Fitting a nanobody to a Nudix hydrolase surface

A surface that mixes oily and charged side chains poses a chemical problem: a binder must cover the nonpolar groups without stripping water from charges it cannot pair. This site, on a Nudix hydrolase domain-containing protein from the Patescibacteria group, combines aromatic rings and a proline with a lysine-rich loop and some acidic residues.

Target sequence: MEEKINNRPAIGVATVVVKNKKILIGRDTRKGKDVYGVPGGHWENGESLKECAVREVKEESGIKCDNIKLISVYDFYREDKQKNYVTIGMKADYQSGELKNLKEEGRLEWDWYSVDEALKLNLFPADKILIKRYSSGVIFE

Starting nanobody: EVQLVESGGGLVQAGGSLRLSCVASGIKVRYSYMAWYRQPPGNERDWVATIFSDTIDDADSVKGRFTVSRDNAKNTLYLQMNSLEPEDTATYYCWDFFAEIWGQGTLVTVSS

The predicted pose of the binder on its target:
């Protein structure tokens, strides 16, 4: 019973934020790795999935977005946690604000990329799938 | 405790081949999110290729020449390097994204 409750799947939200035909991508260089992704994080109790998307975009990148739409559902397994994860992929429009980049202490450096530029980067796998679905219109396979 | 140990580096002539190994302990490569990176002399560490589940992704600079694979029984990640060029000279590292750990690297030198 307790193990069953503690080992339930985790749900995250990842969002493609669009401004002037470009998408928001963050670069994570902590610990010498160079990996790219979209804003996202865990879905928390007390919020809708759309609210999670807006919150995570704001918390991580500093900007406000609107017009949230579902564009992807992607699941994977993390053996180190012995847990399934589901990422709910969203598309959103840039509304306002300026990117907050935490260079020295920062985990992510945000900038705007064309889809073609983004797909050449070392993206997190789930985010690469999300970006492809954004450009193609396929939601789930 | 997670540990990654690379091996298989060495001196090779241009056009040659090498296979690098990354032996893992404390994690299972079958379920891991892992990558090869390389650091050319005097330069920053560059991404080479990633494997996660059945998905493999590689940098344009090594496309068609390098192949990543794994042997779950030996808990080992491989990088097969073919058609090596002098520009491939670097220390090669494996990295596990979930454990956030680097190996100590193996040196590959490609002579012209």
């Amino acid at each position: 019973m307790e193990e069953k409750i503690n080992n339930r799947p985790a749900i995250g939200v990842a969002t493609v934020v669009v401004k002037n035909k470009k998408i928001l991508i963050g670069r994570d260089t902590r610990k010498g790795k160079d990996v790219y992704g979209v804003p996202g994080g865990h879905w928390e109790n007390g919020e809708s999935l759309k609210e999670c998307a807006v919150r995570e975009v704001k918390e991580e990148s500093g900007i406000k977005c609107d017009n949230i739409k579902l564009i992807s559902v992607y699941d994977f397994y993390r053996e180190d946690k012995q847990k399934n994860y589901v990422t709910i992929g969203m598309k959103a429009d840039y509304q306002s604000g300026e990117l907050k980049n935490l260079k020295e202490e920062g985990r992510l450096e945000w900038d705007w990329y064309s889809v073609d530029e983004a797909l050449k980067l070392n993206l997190f796998p789930a985010d690469k799938i999300l970006i492809k679905r954004y450009s193609s219109g396929v939601i789930f396979e | 405790e997670v540990q990654l140990v690379e091996s298989g580096g060495g001196l090779v002539q241009a056009g040659g081949s090498l296979r690098l190994s990354c032996v893992a302990s404390g994690i299972k490569v079958r379920y891991s999110y892992m990558a090869w990176y390389r650091q050319p002399p005097g330069n920053e560490r560059d991404w080479v290729a990633t494997i996660f589940s059945d998905t493999i992704d590689d940098a344009d600079s090594v496309k068609g020449r390098f192949t990543v694979s794994r042997d779950n029984a030996k808990n080992t990640l491989y990088l097969q390097m073919n058609s090596l060029e002098p520009e491939d000279t670097a220390t090669y590292y494996c990295w596990d994204f979930f454990a956030e750990i680097w190996g100590q690297g193996t040196l590959v030198t490609v002579s012209s």

All structures and binding effects described here are predicted by computation, and none is measured in a laboratory. Numbering runs sequentially along each chain, without an antibody scheme. Substitutions are always in the nanobody, and each variant is built on and compared with the working design, the best so far.

The first variant changes phenylalanine 52 to methionine in CDR2, the second binding loop, where the ring rests on the target's Phe76 and Pro125. It ranks lower. No reliable binding pose emerges, so the reason is a guess: a flexible chain may cover this patch less well than a flat ring.

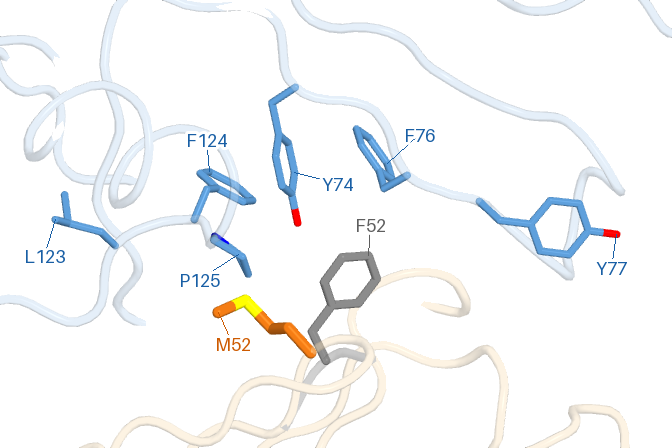
Phenylalanine 52 to methionine, overlaid on the earlier pose near target Phe76 and Pro125, with the old side chain gray, the new one orange and target residues blue. In every panel, a dashed line is a polar contact in that particular model; the text counts only contacts that most of the models share.

Two CDR3 substitutions come together, phenylalanine 97 to alanine and phenylalanine 98 to tyrosine. Phe97 lies against the target's Lys33 and Val35, and Phe98 against its Arg78 and Asp80. Predicted binding is weaker. Tyr98 meets target Phe76 and Arg78, hydrogen bonding to the latter through its backbone, but Ala97 holds no lasting contact. Lost packing at 97 is a plausible cause, though either change could be responsible.

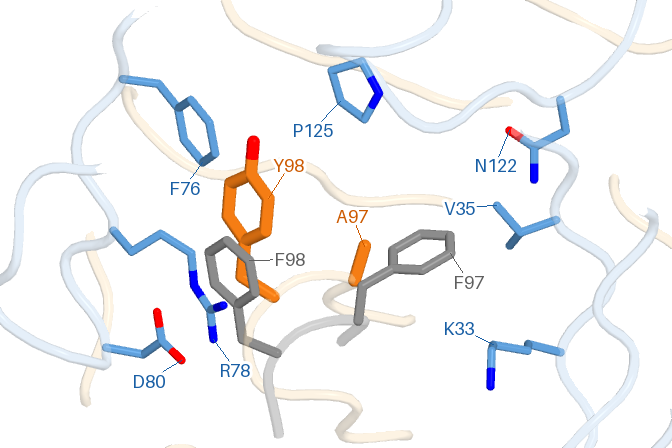
Phenylalanine 97 to alanine and phenylalanine 98 to tyrosine, with target Lys33, Val35, Phe76 and Arg78.

In CDR1, tyrosine 33 to glutamine replaces a ring that covers the target's Phe124 and Pro125. The ranking is about the same, and Tyr33 stays. Gln33 keeps only the proline contact, while the nanobody's Phe97 now reaches both target residues, perhaps making up the difference.

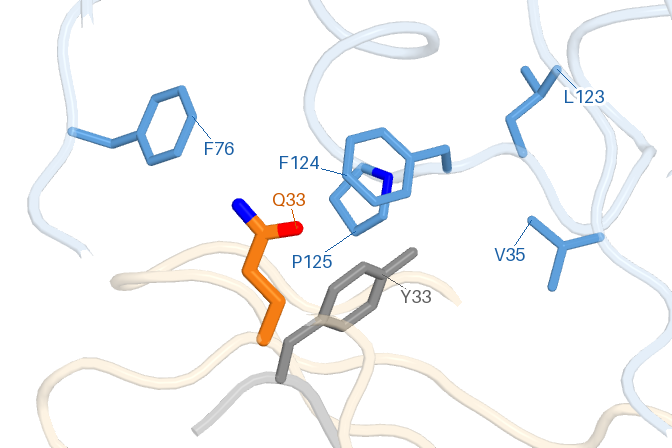
Tyrosine 33 to glutamine, with target Phe124 and Pro125.

Phenylalanine 98 to aspartate puts a negative charge where the ring meets target Arg78 and Asp80. This variant ranks far lower and has no dependable pose. Although aspartate could in principle pair with the arginine, it probably sacrifices packing and may be repelled by the target's nearby acids.

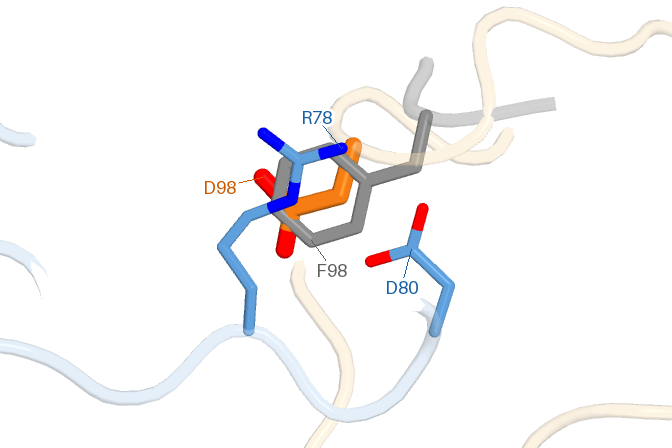
Phenylalanine 98 to aspartate, with target Arg78 and Asp80.

Next, tyrosine 33 to phenylalanine accompanies threonine 50 to histidine in CDR2. Tyr33 sits on the target's Phe124 and Pro125, and Thr50 hydrogen bonds to its Asn122. Predicted binding is stronger, and both substitutions enter the working design. The new residues keep the same partners, so contacts alone do not explain the gain. Dropping the hydroxyl may make the ring easier to bury, or histidine may meet the asparagine at a better angle.

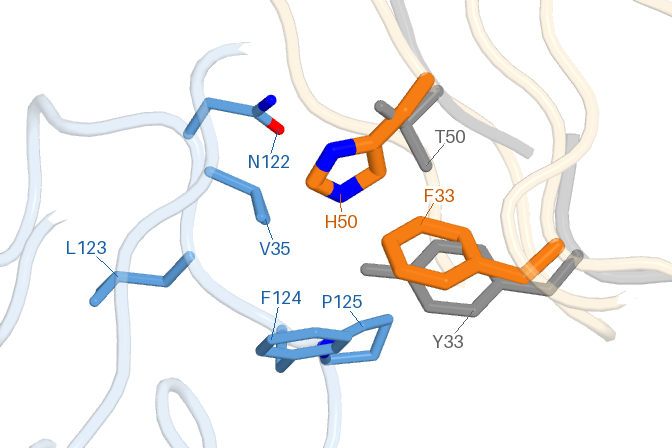
Tyrosine 33 to phenylalanine and threonine 50 to histidine, with target Asn122, Phe124 and Pro125.

Phenylalanine 33 to asparagine and phenylalanine 97 to leucine replace the rings on target Phe124 and Pro125 and on target Lys33 and Val35, respectively. The pair ranks much lower. Asn33 only grazes the proline, and Leu97 shifts over to Phe124 and Pro125, leaving its former partners. Two smaller side chains seem unable to cover both patches.

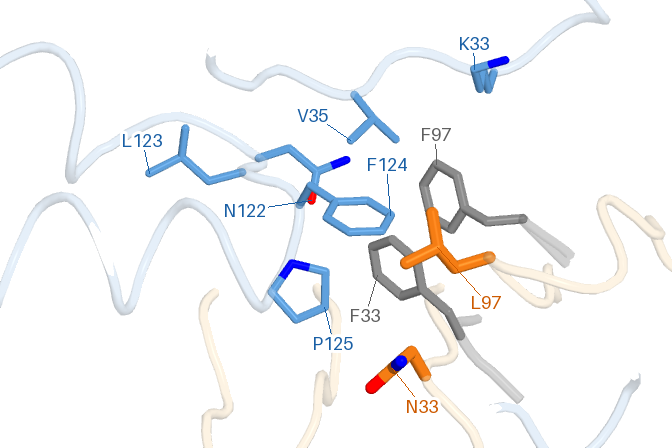
Phenylalanine 33 to asparagine and phenylalanine 97 to leucine, with target Lys33, Val35, Phe124 and Pro125.

Phenylalanine 97 to tryptophan enlarges the ring beside the target's Lys33 and Val35. Predicted binding weakens. Trp97 keeps both partners and adds target Phe124, but the nanobody's framework pays: Tyr37 loses a hydrogen bond to the backbone of target Asp34, and Trp102 stops resting on target Gly32 and Lys33. The extra bulk may nudge that loop away.

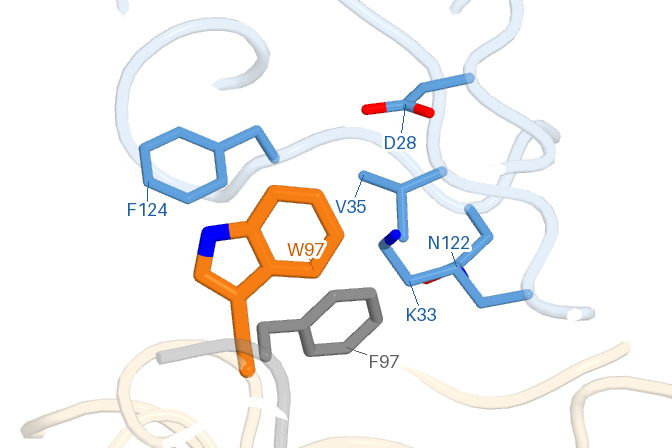
Phenylalanine 97 to tryptophan, with target Lys33, Val35 and Phe124.

With phenylalanine 33 to leucine, the residue over target Phe124 and Pro125 stays nonpolar but loses its ring. The variant ranks far lower. Leu33 touches the same partners, yet the nanobody's Tyr37 and Phe97 no longer lie against target Lys33. Since glutamine was tolerated in the starting design, ring loss alone is an incomplete explanation, and leucine's branched shape may seat the nanobody differently.

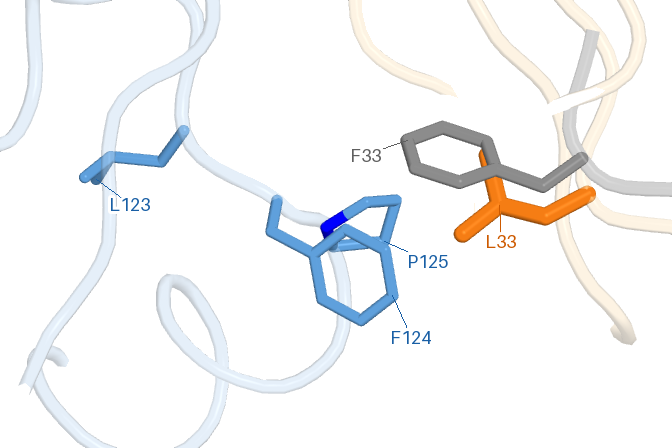
Phenylalanine 33 to leucine, with target Phe124 and Pro125.

Histidine 50 to threonine and phenylalanine 52 to leucine alter a hydrogen bond partner of target Asn122 and the ring on target Phe76 and Pro125. Predicted binding is much weaker. With no trustworthy pose, the new contacts are unknown, though the earlier methionine result makes position 52 a suspect.

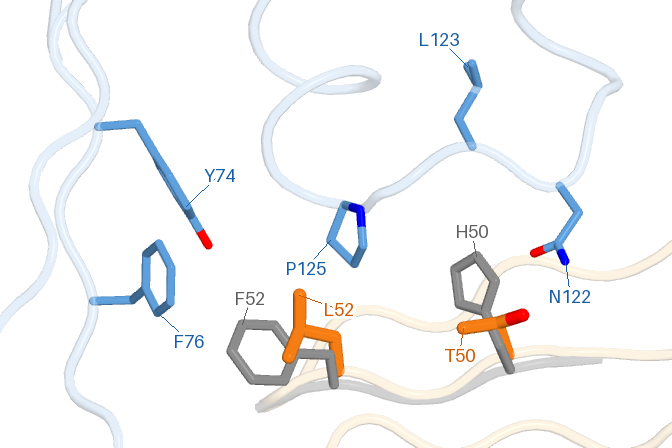
Histidine 50 to threonine and phenylalanine 52 to leucine, overlaid on the earlier pose near target Phe76, Asn122 and Pro125.

Lysine 28 to threonine shortens a CDR1 residue that lies against the target's Glu79 and forms a salt bridge with it. The ranking is essentially unchanged, so lysine remains. Thr28 hydrogen bonds to the same glutamate, suggesting that a neutral polar contact serves about as well as the charge pair.

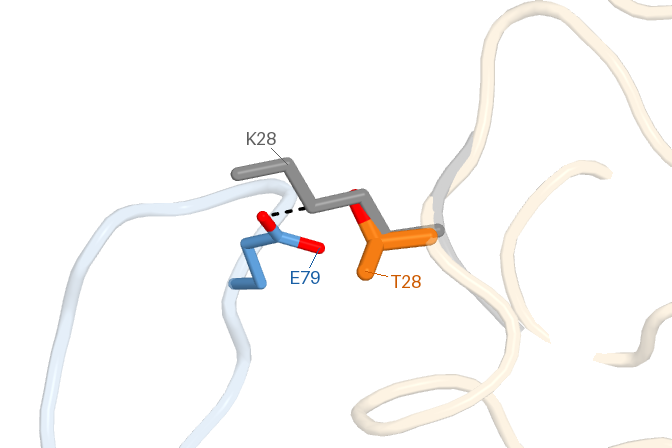
Lysine 28 to threonine, with target Glu79.

Phenylalanine 52 to arginine is combined with phenylalanine 98 to tyrosine. The first ring contacts target Phe76 and Pro125, the second target Arg78. This combination ranks far lower. It yields no convincing pose, and on its own cannot show which substitution does the harm.

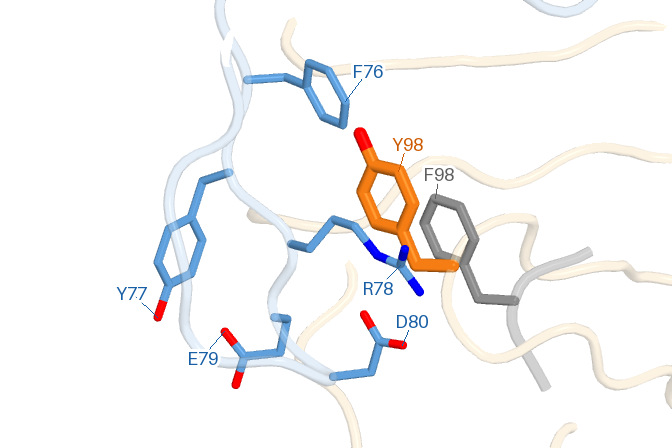
Phenylalanine 98 to tyrosine, with target Phe76, Arg78 and Asp80.

Phenylalanine 52 to arginine is then made alone, again replacing the ring on target Phe76 and Pro125. Predicted binding is far weaker. Arg52 retains the proline contact but loses Phe76, and a charge is probably costly on this nonpolar patch. This substitution could account for the preceding result without any help from Tyr98.

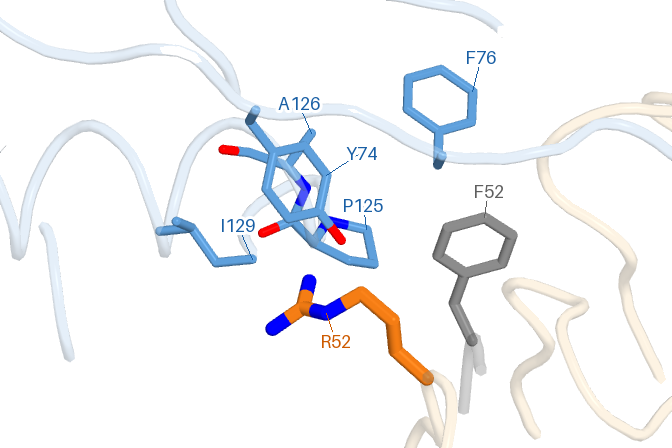
Phenylalanine 52 to arginine, with target Phe76 and Pro125.

Serine 53 to glutamine lengthens a CDR2 residue that has no consistent contact with the target. The variant ranks higher and becomes the working design. Gln53 brushes the target's Tyr74, Phe76 and Tyr77. Its reach may extend the interface along this aromatic strand, although such light contacts explain the gain only tentatively.

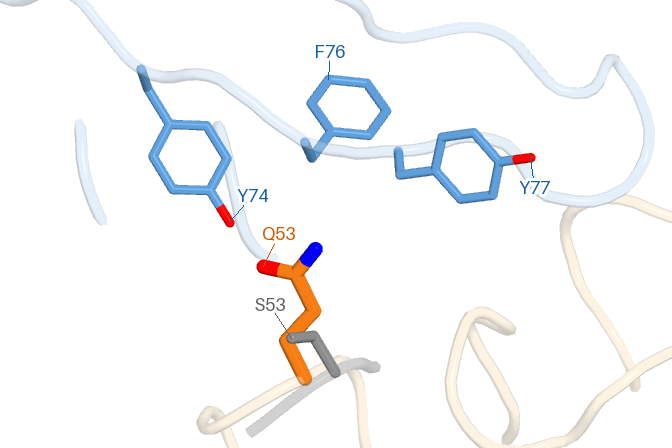
Serine 53 to glutamine, with target Tyr74, Phe76 and Tyr77.

Phenylalanine 52 to leucine and phenylalanine 97 to valine shrink the residue on target Phe76 and Pro125 and the one on target Val35. Predicted binding is much weaker. Leu52 keeps only the proline, Val97 makes no stable contact, and the nanobody's Tyr37 and Trp102 lose part of their hold on the lysine-rich loop. Nonpolar character without enough reach appears insufficient, though the two effects cannot be separated.

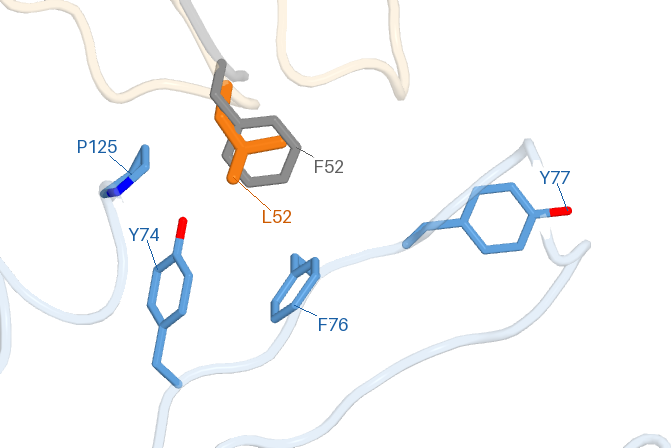
Phenylalanine 52 to leucine, with target Phe76 and Pro125.

Lysine 28 to arginine comes with threonine 55 to valine in CDR2. Lys28 leans on target Glu79, while Thr55 skims target Pro125. The variant ranks about level with the working design and is not kept. Arg28 adds a salt bridge and a backbone hydrogen bond to Glu79, and Val55 lightly touches target Ile129. These contacts may be too peripheral to matter much.

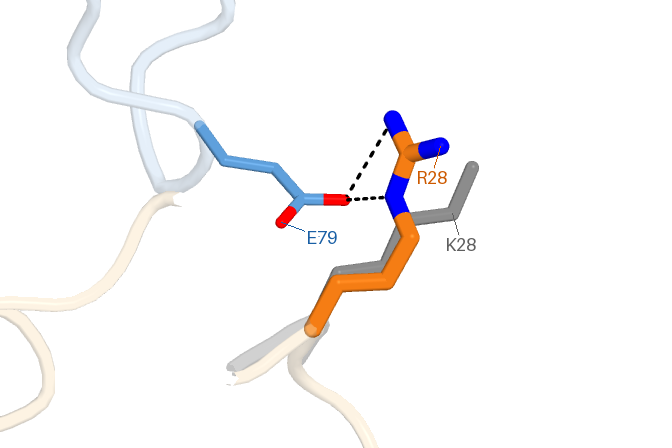
Lysine 28 to arginine, with target Glu79.

Phenylalanine 98 to tryptophan enlarges a ring that now lies on target Phe76 and Arg78. Predicted binding hardly changes, and Phe98 stays. Trp98 keeps both partners and extends to target Asp80, so there seems to be room for a larger aromatic but little reward.

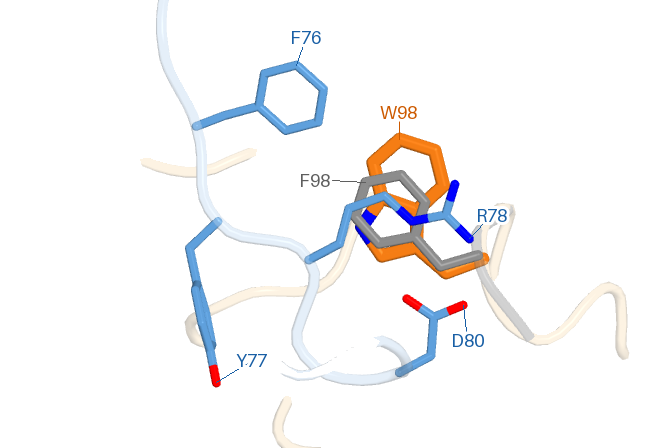
Phenylalanine 98 to tryptophan, with target Phe76, Arg78 and Asp80.

Lysine 28 to arginine returns, paired with histidine 50 to threonine. The old residues contact target Glu79 and Asn122, respectively. This variant ranks lower. Arg28 forms a salt bridge to Glu79, and Thr50 still hydrogen bonds to Asn122, so the contacts offer no clear cause. Because Arg28 appeared in a neutral variant, losing histidine is the likelier one.

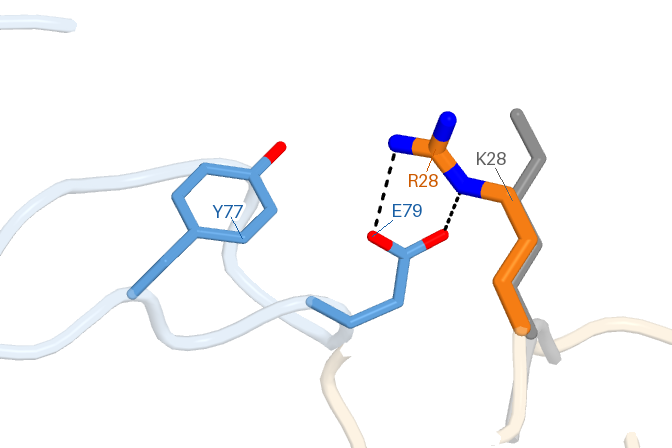
Lysine 28 to arginine, with target Tyr77 and Glu79.

Glutamate 100 to aspartate removes one methylene from a CDR3 residue that rests against the target's Lys31 and forms a salt bridge with it. Predicted binding is far weaker. Asp100 preserves both interactions, while the nanobody's Trp102 loses contact with target Gly32 and other rings gain contacts. The shorter chain may pull the loops out of register, but the contacts do not explain so large a drop.

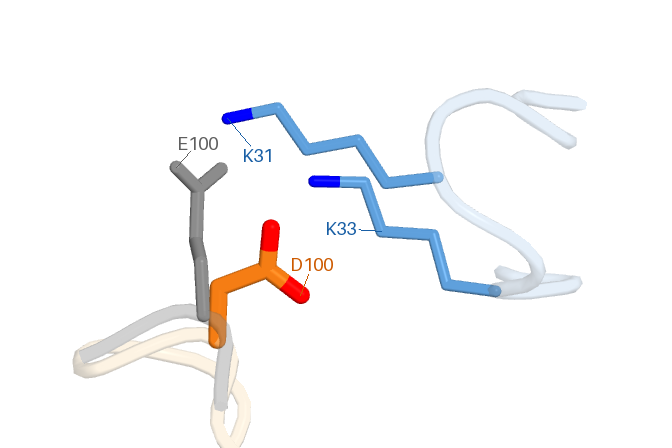
Glutamate 100 to aspartate, with target Lys31 and Lys33.

The best design overall carries tyrosine 33 to phenylalanine, threonine 50 to histidine and serine 53 to glutamine. It ranks far higher than the starting nanobody, with moderate confidence in its predicted interface.

Final nanobody: EVQLVESGGGLVQAGGSLRLSCVASGIKVRYSFMAWYRQPPGNERDWVAHIFQDTIDDADSVKGRFTVSRDNAKNTLYLQMNSLEPEDTATYYCWDFFAEIWGQGTLVTVSS

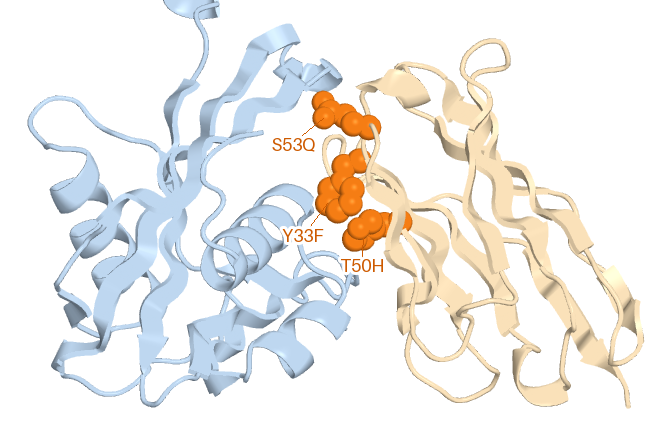
The final complex, with the target pale blue, the nanobody pale orange and the side chains that differ from the start as orange spheres.

For this target, the predictions favor flat rings over the nonpolar surface: nanobody Phe33 on target Phe124 and Pro125, Phe52 on target Phe76 and Pro125, Phe97 on target Val35, and phenylalanine or tryptophan at 98 on target Phe76 and Arg78. Position 52 looks especially strict, since every variant replacing its ring ranks lower.

Around these rings they favor polar side chains with enough reach: Glu100 for target Lys31, Gln53 beside the aromatic strand, and probably His50 for target Asn122. Position 28 accepts charged or neutral polar partners for target Glu79. The nanobody's Tyr37, Trp47, Trp95 and Trp102 hold the lysine-rich loop and target Asn122, and its Asp57 pairs with target Lys128, though none of these is tested by substitution.

The predictions argue against arginine or methionine at 52, aspartate at 98 or 100, leucine at 33 and tryptophan at 97. Shrinking 97 also looks risky, though it is tried only alongside other changes. Above all, they favor keeping the rings seated and the lysine-rich loop held over adding a contact at the expense of either.